# Side-chain swaps in a minibinder against a Yersinia proxima toxin subunit

Target, alpha-xenorhabdolysin family binary toxin subunit B (possibly a single domain): MAGINTFPCSCLNYPDINIKTFSQGVKDIFRLAQVKTAGAEALQEKALRVSFYSQRLDIIVRESLSTLQAKLKNTLALTYFTNLDEIDETLISHDIDEESKTEMCKERVNLINSLGNDIAQLKKLFIEKTELLDKSASSLHNVVIIEGIDAILQTEKLRRKQLTKDITAKKLNNQMDIASPRLTELNRQLEQSEKLISGVNVIIKITQEKSAVVAEAEKLSRAWHQFINEMTALQGTVVSEVGLSKPLLKQLSYLESLIKQFTQR

Starting binder, 85 residues: MSADEVVAEIYKVLVEFDALKDTEDLEELKERSIKKLLEVRKNAPEELKEALKELFIILISDIQSGKFNPDNNIKLLVRYWIKVQ

This is the structural model for those sequences.
């Protein structure tokens, strides 16, 4: 009866990941990061850093999905070949002698131990990939932190408006030769302001896409944490082919759906 | 091959190296990444080969020595990207 009380969140559905949002977000971040902002080199560097970590996250997700799918398929194949239910049916048979019964019990113990080891290895691999995913998502989440970026944009837009007024006023007044150097400087400042506004707008758009990409990666992390908890519970409580294969098949279906959506897009 | 395309190819190598350095044989990954960087340089236009020579040397050295740091190496890449415009 104790095993029922330790049953994990295995009845919960895995989060529904929006692969379109994740994949398109990574592509859009790269495209936006290529927008040249020559007057805003520091903003260009941050845009490329967001792109770098978003593409790094994409690689880690795809490689982790492939690796975990392969391990999970191999583990499921072993559960099909254990024949635990066939051994149990034979052990209750009328026509089995004591020596044969003893050998089959030894075989049953060996198979249970082998399955336990395979489940532990599967769990270990999910833990390793989940930690890698979490570190990568955190690295992306933390790349661009510009406090007050909306206020910076608004302030620079006001500066641009004032420069435009000053330039117009200078041109209309057609003042002495001294005004020519002043007009040149005003035009230089206006050009610099326009480049800064463009760069800040790129950062705002990249930040929005980054948040969406991170949110989908965090859903995958939650799914893998849930599976790890299910494997931990299985190590302590349930030893049957059906009890073992059901949660593995659920995760396999989930991974295969995600892999299919990535390759289609 | 344009300057933007050369920089994008370098960038892809750096992303792959950093993503896989904890999950693969590190020495094999270093060799593969360095070969990819040398191939990008080989295929680059001659004027870009000279302009980016120091960039390739620093990146290859950082990968080989284990001193690769995405923050520093991206800053370097951006500096050369702007320079070769």
């Amino acid at each position: 009866m104790a095993g029922i009380n330790t049953f994990p969140c295995s009845c919960l559905n895995y989060p529904d990941i929006n692969i379109k949002t994740f994949s398109q977000g990574v592509k859009d971040i790269f495209r936006l990061a290529q927008v040249k902002t020559a007057g805003a080199e520091a903003l260009q560097e941050k845009a490329l850093r967001v792109s770098f970590y978003s593409q790094r996250l994409d690689i880690i997700v795809r490689e982790s999905l492939s690796t975990l799918q392969a391990k999970l398929k191999n583990t499921l194949a072993l559960t099909y070949f254990t024949n635990l239910d066939e051994i149990d049916e034979t052990l209750i048979s009328h026509d089995i002698d004591e020596e044969s019964k003893t050998e089959m019990c030894k075989e049953r113990v060996n198979l249970i131990n082998s399955l336990g080891n395979d489940i532990a290895q599967l769990k270990k691999l999910f833990i390793e990939k989940t930690e890698l995913l979490d570190k990568s998502a955190s690295s992306l989440h933390n790349v661009v932190i510009i406090e007050g970026i909306d206020a910076i944009l608004q302030t620079e837009k006001l500066r641009r408006k004032q420069l435009t007024k000053d330039i117009t006023a200078k041109k209309l007044n057609n003042q002495m030769d001294i005004a020519s150097p002043r007009l040149t400087e005003l035009n230089r400042q206006l050009e610099q302001s326009e480049k800064l506004i463009s760069g800040v707008n790129v950062i705002i758009k990249i930040t929005q896409e980054k948040s969406a990409v991170v949110a989908e990666a965090e859903k995958l992390s939650r799914a893998w944490h849930q599976f790890i908890n299910e494997m931990t519970a299985l190590q302590g409580t349930v030893v049957s082919e059906v009890g073992l294969s059901k949660p593995l098949l659920k995760q396999l279906s989930y991974l295969e759906s995600l892999i299919k959506q990535f390759t289609q897009r | 091959m344009s300057a933007d395309e050369v920089v994008a190819e370098i960038y892809k190598v750096l992303v792959e190296f950093d993503a896989l350095k904890d999950t693969e044989d590190l020495e094999e990954l270093k060799e593969r990444s360095i070969k990819k960087l040398l191939e990008v340089r080989k295929n680059a236009p001659e004027e870009l080969k000279e302009a980016l020579k120091e960039l390739f040397i620093i990146l290859i050295s950082d990968i080989q020595s284990g001193k690769f740091n995405p923050d520093n190496n991206i800053k370097l890449l951006v500096r050369y990207w702007i320079k070769v415009q």

The site was largely helical. Target F30, L48, F52 and I59 offered nonpolar surface, flanked by charged E41, E45, R49 and R56, and the binder met it with helices 1 and 4. All structures and outcomes here were computed, and none was measured. Each step altered the parent sequence, meaning the best design up to that point.

Step 1. D22E and T23L were made in binder helix 1, where D22 had no stable contact and T23 grazed target K129 and L132. The pair was predicted to bind far better and became the parent sequence. E22 rested on target L132, and L23 on E63 and L132. Longer side chains probably reached surface that the shorter ones had missed, though neither swap was tested alone.

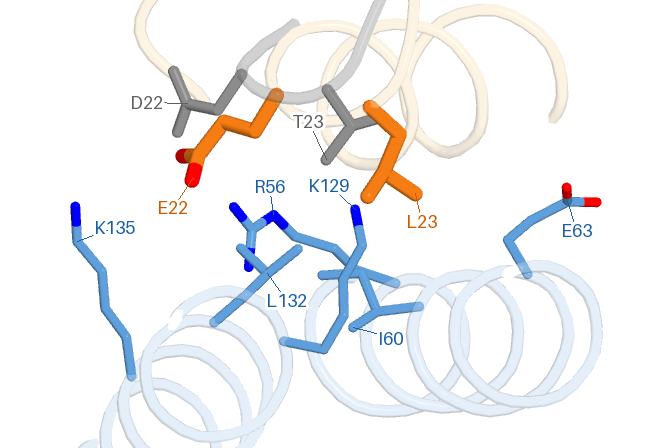
D22E and T23L near target E63, K129 and L132, with old side chains gray, new ones orange and target residues blue. Here and below, any dashes link polar atoms that lie close in one sampled model; the discussion ignores those that don't recur across predictions.

Step 2. A19S added a hydroxyl to a helix 1 alanine that lay against target R56 and I59. Predicted binding was sharply reduced, and the swap was dropped. The binder could no longer be placed reliably, perhaps because this snug position offered a polar group no partner.

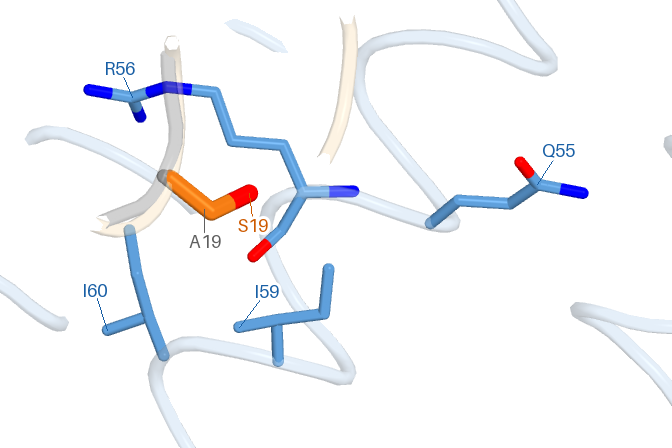
A19S overlaid on the parent pose, beside target R56 and I59.

Step 3. R79L replaced a helix 4 arginine that only brushed target E41. The variant scored below the parent sequence and was discarded. L79 packed against E41, but binder W81 lost contact with target K36. A positive charge may have suited this acidic neighbor better than a hydrocarbon did.

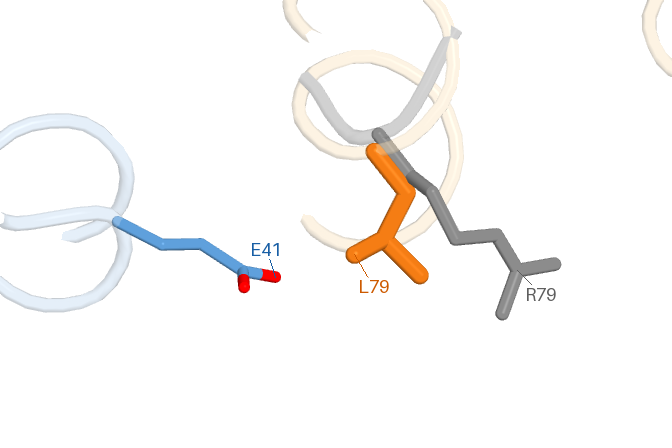
R79L beside target E41.

Step 4. V15R and E16P changed helix 1, where V15 sat on target F52 and Q55 and E16 skimmed I59. Together they were predicted to destabilize the complex severely, and neither was kept. No dependable binding arrangement emerged. Either could have been responsible, since arginine brought bulk and charge to a packed position and proline tends to break helices.

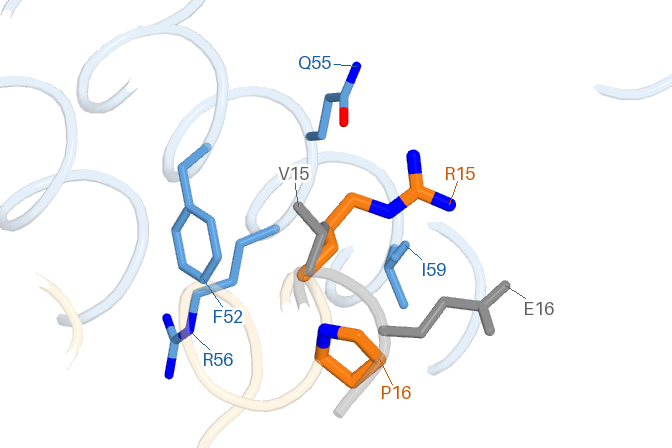
V15R and E16P overlaid on the parent pose, near target F52, Q55, R56 and I59.

Step 5. Q85D altered the binder's last residue, which touched and hydrogen-bonded to target K36. Predicted binding was essentially unchanged, and the parent sequence stood. D85 formed salt bridges with target R56 and K135, but the binder had adopted a different pose, so these were not simply additions to the old interface.

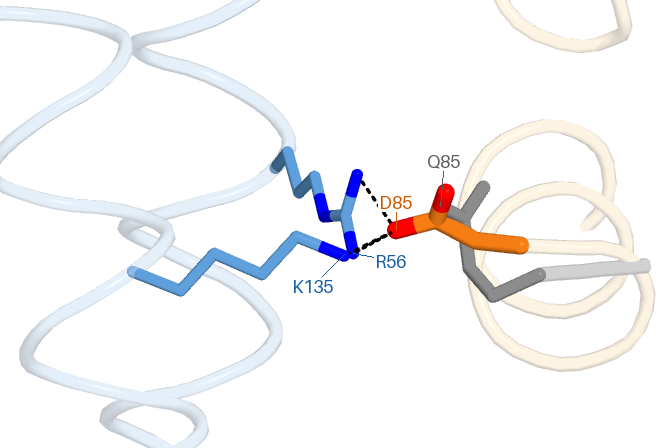
Q85D with target R56 and K135, the parent binder overlaid on the variant's pose.

Step 6. L20M in helix 1 was combined with D71H in helix 4. L20 had lightly touched target I59 and E63, while D71 had a salt bridge to R49 and a hydrogen bond to Y53. The variant was predicted to bind much worse and was set aside. M20 lay on target E63, and H71 kept only a hydrogen bond to R49. Losing the charge pair and the Y53 bond was a plausible cause, although the methionine could not be excluded.

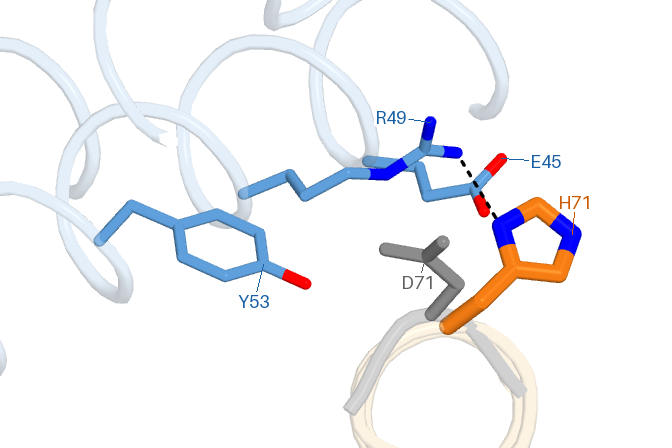
D71H with target E45, R49 and Y53.

Step 7. Y11N and L20I were both in helix 1. Y11 had packed against target F30, L48, S51 and F52, hydrogen-bonding to S51 and nearby backbone, whereas L20 was marginal at I59 and E63. The pair scored about level with the parent sequence, which was retained. N11 only grazed target L48, F52 and Q55, and I20 made no lasting contact. New packing of binder V15 on target R56 and binder L77 on target L48 may have offset the losses.

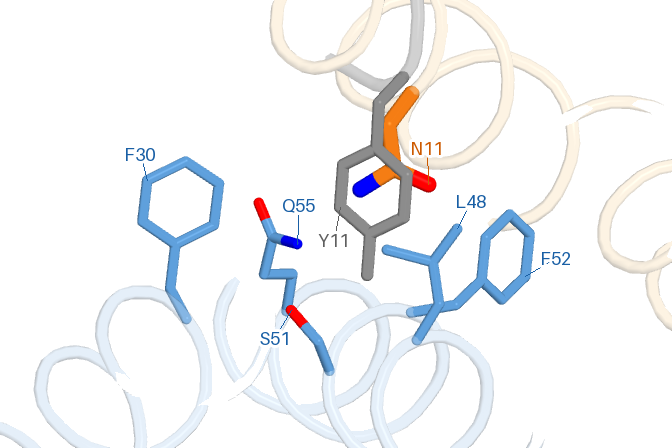
Y11N among target F30, L48, S51, F52 and Q55.

Step 8. A19R enlarged the alanine against target R56 and I59, while K75G removed a helix 4 side chain that lay on target E45. Predicted binding fell steeply, and both swaps were abandoned. The model gave no trustworthy pose. Arginine may have crowded and repelled target R56, and glycine may have loosened helix 4 while giving up the E45 contact.

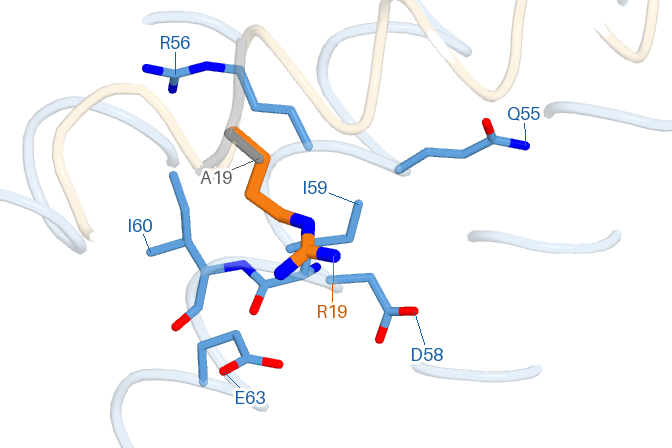
A19R overlaid on the parent pose, near target Q55, R56, D58 and I59.

Step 9. L14K and A19M changed helix 1 residues that had, respectively, grazed target F52 and nestled against R56 and I59. This variant scored far below the parent sequence and was not carried forward. Its placement was uncertain. Methionine was nonpolar but possibly too large, and the charge at binder position 14 could also have contributed.

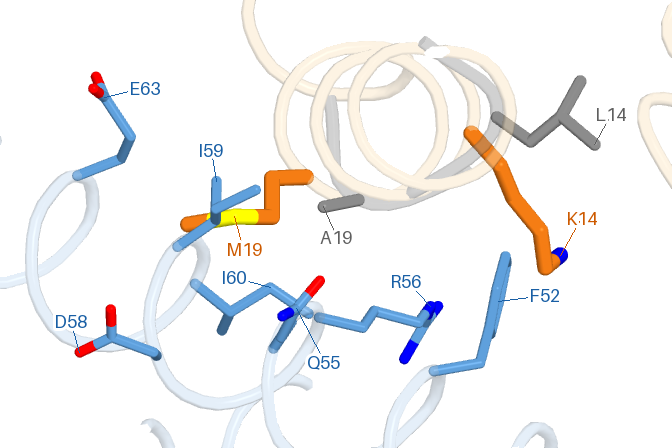
L14K and A19M overlaid on the parent pose, near target F52, R56 and I59.

Step 10. F68I replaced a binder loop ring that leaned on target F52. Predicted binding stayed about the same, and F68 was kept. I68 had no persistent contact and the binder sat differently, so the result said little about the ring's value in the original pose.

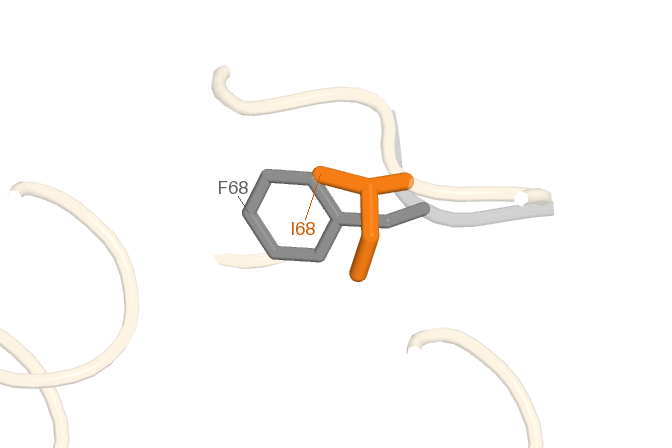
F68I with the parent binder overlaid on the variant's pose, and no target residue near enough to draw.

Step 11. L23V shortened the helix 1 contact with target E63 and L132, and D71F replaced the helix 4 aspartate bonded to target R49 and Y53. The pair was predicted to bind worse and was rejected. V23 reached only E63, binder E22 also lost L132, and F71 lay against R49 without either polar bond. Shorter reach, the missing charge or both could have accounted for the decline.

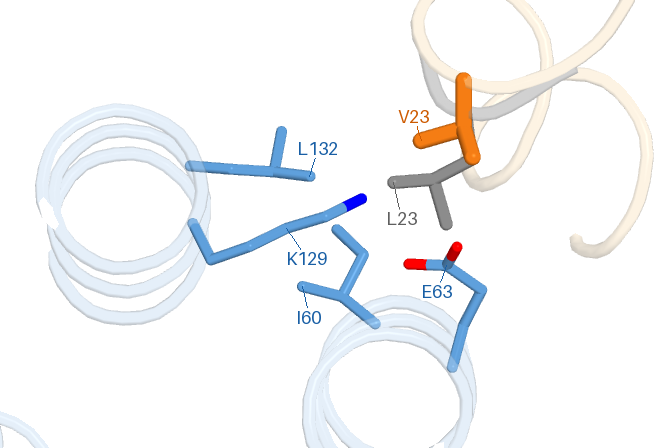
L23V near target I60, E63, K129 and L132.

Step 12. A19W in helix 1 accompanied W81E in helix 4. A19 had adjoined target R56 and I59, and W81 had spread over Q34, K36, Q44 and L48. The swaps were predicted to destabilize the complex greatly and were discarded. No credible pose was found. Tryptophan probably overfilled position 19, so the cost of losing the broad W81 ring remained unknown.

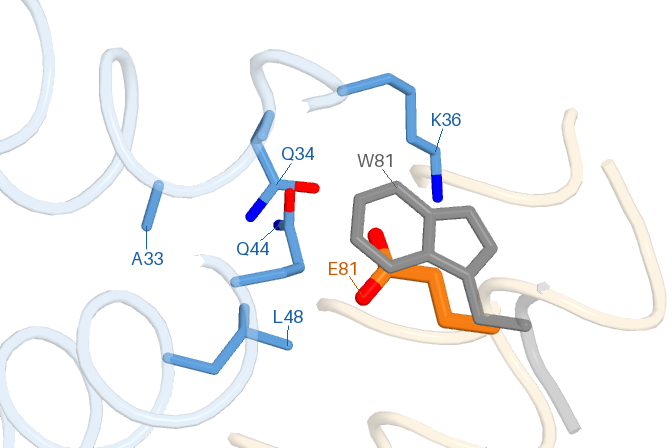
W81E near target Q34, K36, Q44 and L48.

Step 13. I82N placed an amide in helix 4, where isoleucine had pressed on target E41. Predicted binding was improved, and the variant became the parent sequence. N82 only brushed target E41 and Q44, while binder V15 regained target R56 and binder W81 lost Q44. These contacts did not clearly explain the gain, though a polar side chain may have suited this polar edge.

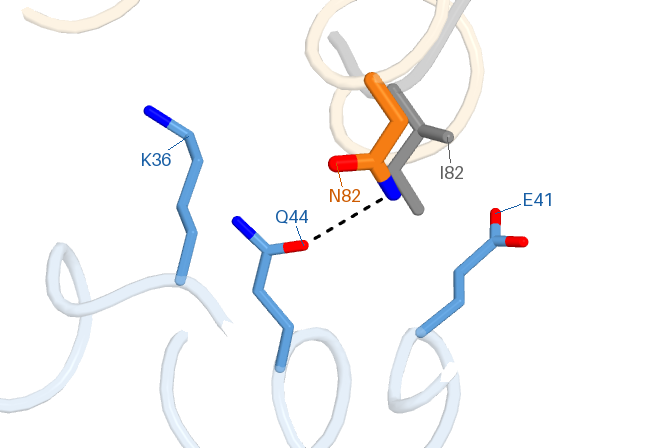
I82N near target K36, E41 and Q44.

Step 14. Y11F and L20G were made in helix 1. Y11 had covered target F30, L48, S51 and F52 with both packing and hydrogen bonds, and L20 by now rested on I59 and E63. The pair scored above the parent sequence and was adopted. F11 lost the hydrogen bonds but kept the packing and added target Q55, while G20 made no regular contact. Binder E22 gained a salt bridge to target R56, although binder L23 lost L132 and some other contacts lapsed. A plain ring may have suited the largely nonpolar patch, or removing leucine may have let the helix settle; the two effects were not separated.

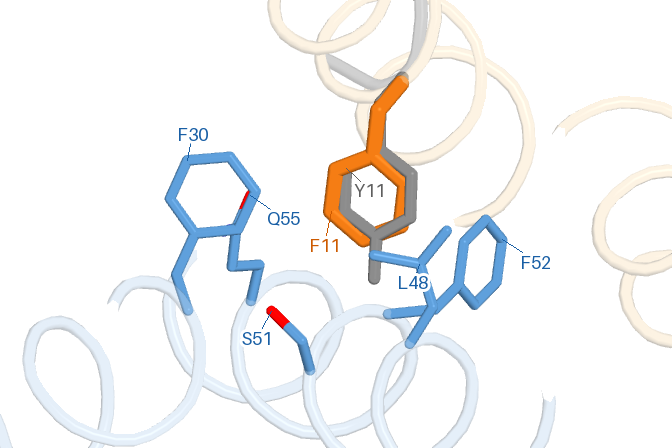
Y11F among target F30, L48, S51, F52 and Q55.

The best design carried Y11F, L20G, D22E, T23L and I82N. It was predicted to bind far better than the starting binder, with a confidently modelled interface.

Final binder: MSADEVVAEIFKVLVEFDAGKELEDLEELKERSIKKLLEVRKNAPEELKEALKELFIILISDIQSGKFNPDNNIKLLVRYWNKVQ

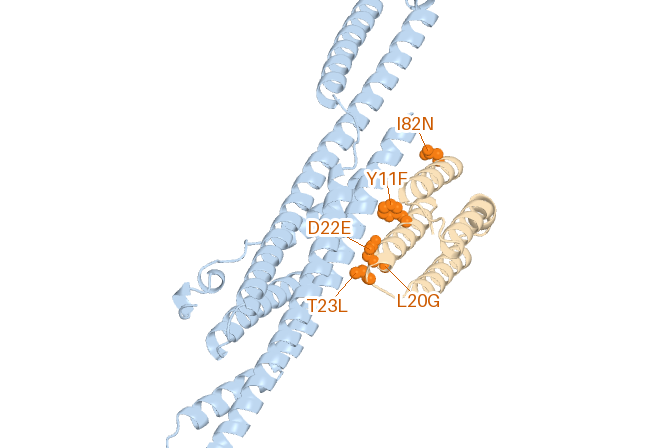
The whole final complex, with the target pale blue, the binder pale orange and side chains that differ from the start as orange spheres.

Overall, the predictions favored nonpolar packing around target F52, bordered by complementary charges. Binder F11, V15 and I74 covered that center, although the tolerance of Y11N with L20I suggested that a ring at 11 was not essential. Acidic binder side chains met the target's basic ones: D18 and E22 at R56, E22 at K135, and D71 at R49. Longer side chains at 22 and 23 were favored as a pair, and position 20 needed no side chain alongside F11. Toward the binder's end, the predictions preferred arginine to leucine at 79, and asparagine to isoleucine at 82, where N82 hydrogen-bonded to target Q44 in the final model.

Position 19 appeared to need a small, nonpolar side chain, since every replacement of alanine fared far worse, though only serine was tried alone. The predictions also argued, on paired swaps only, against removing the acid at 71, putting charge at 14 or 15, placing proline or glycine at 16 or 75 respectively, and giving up W81.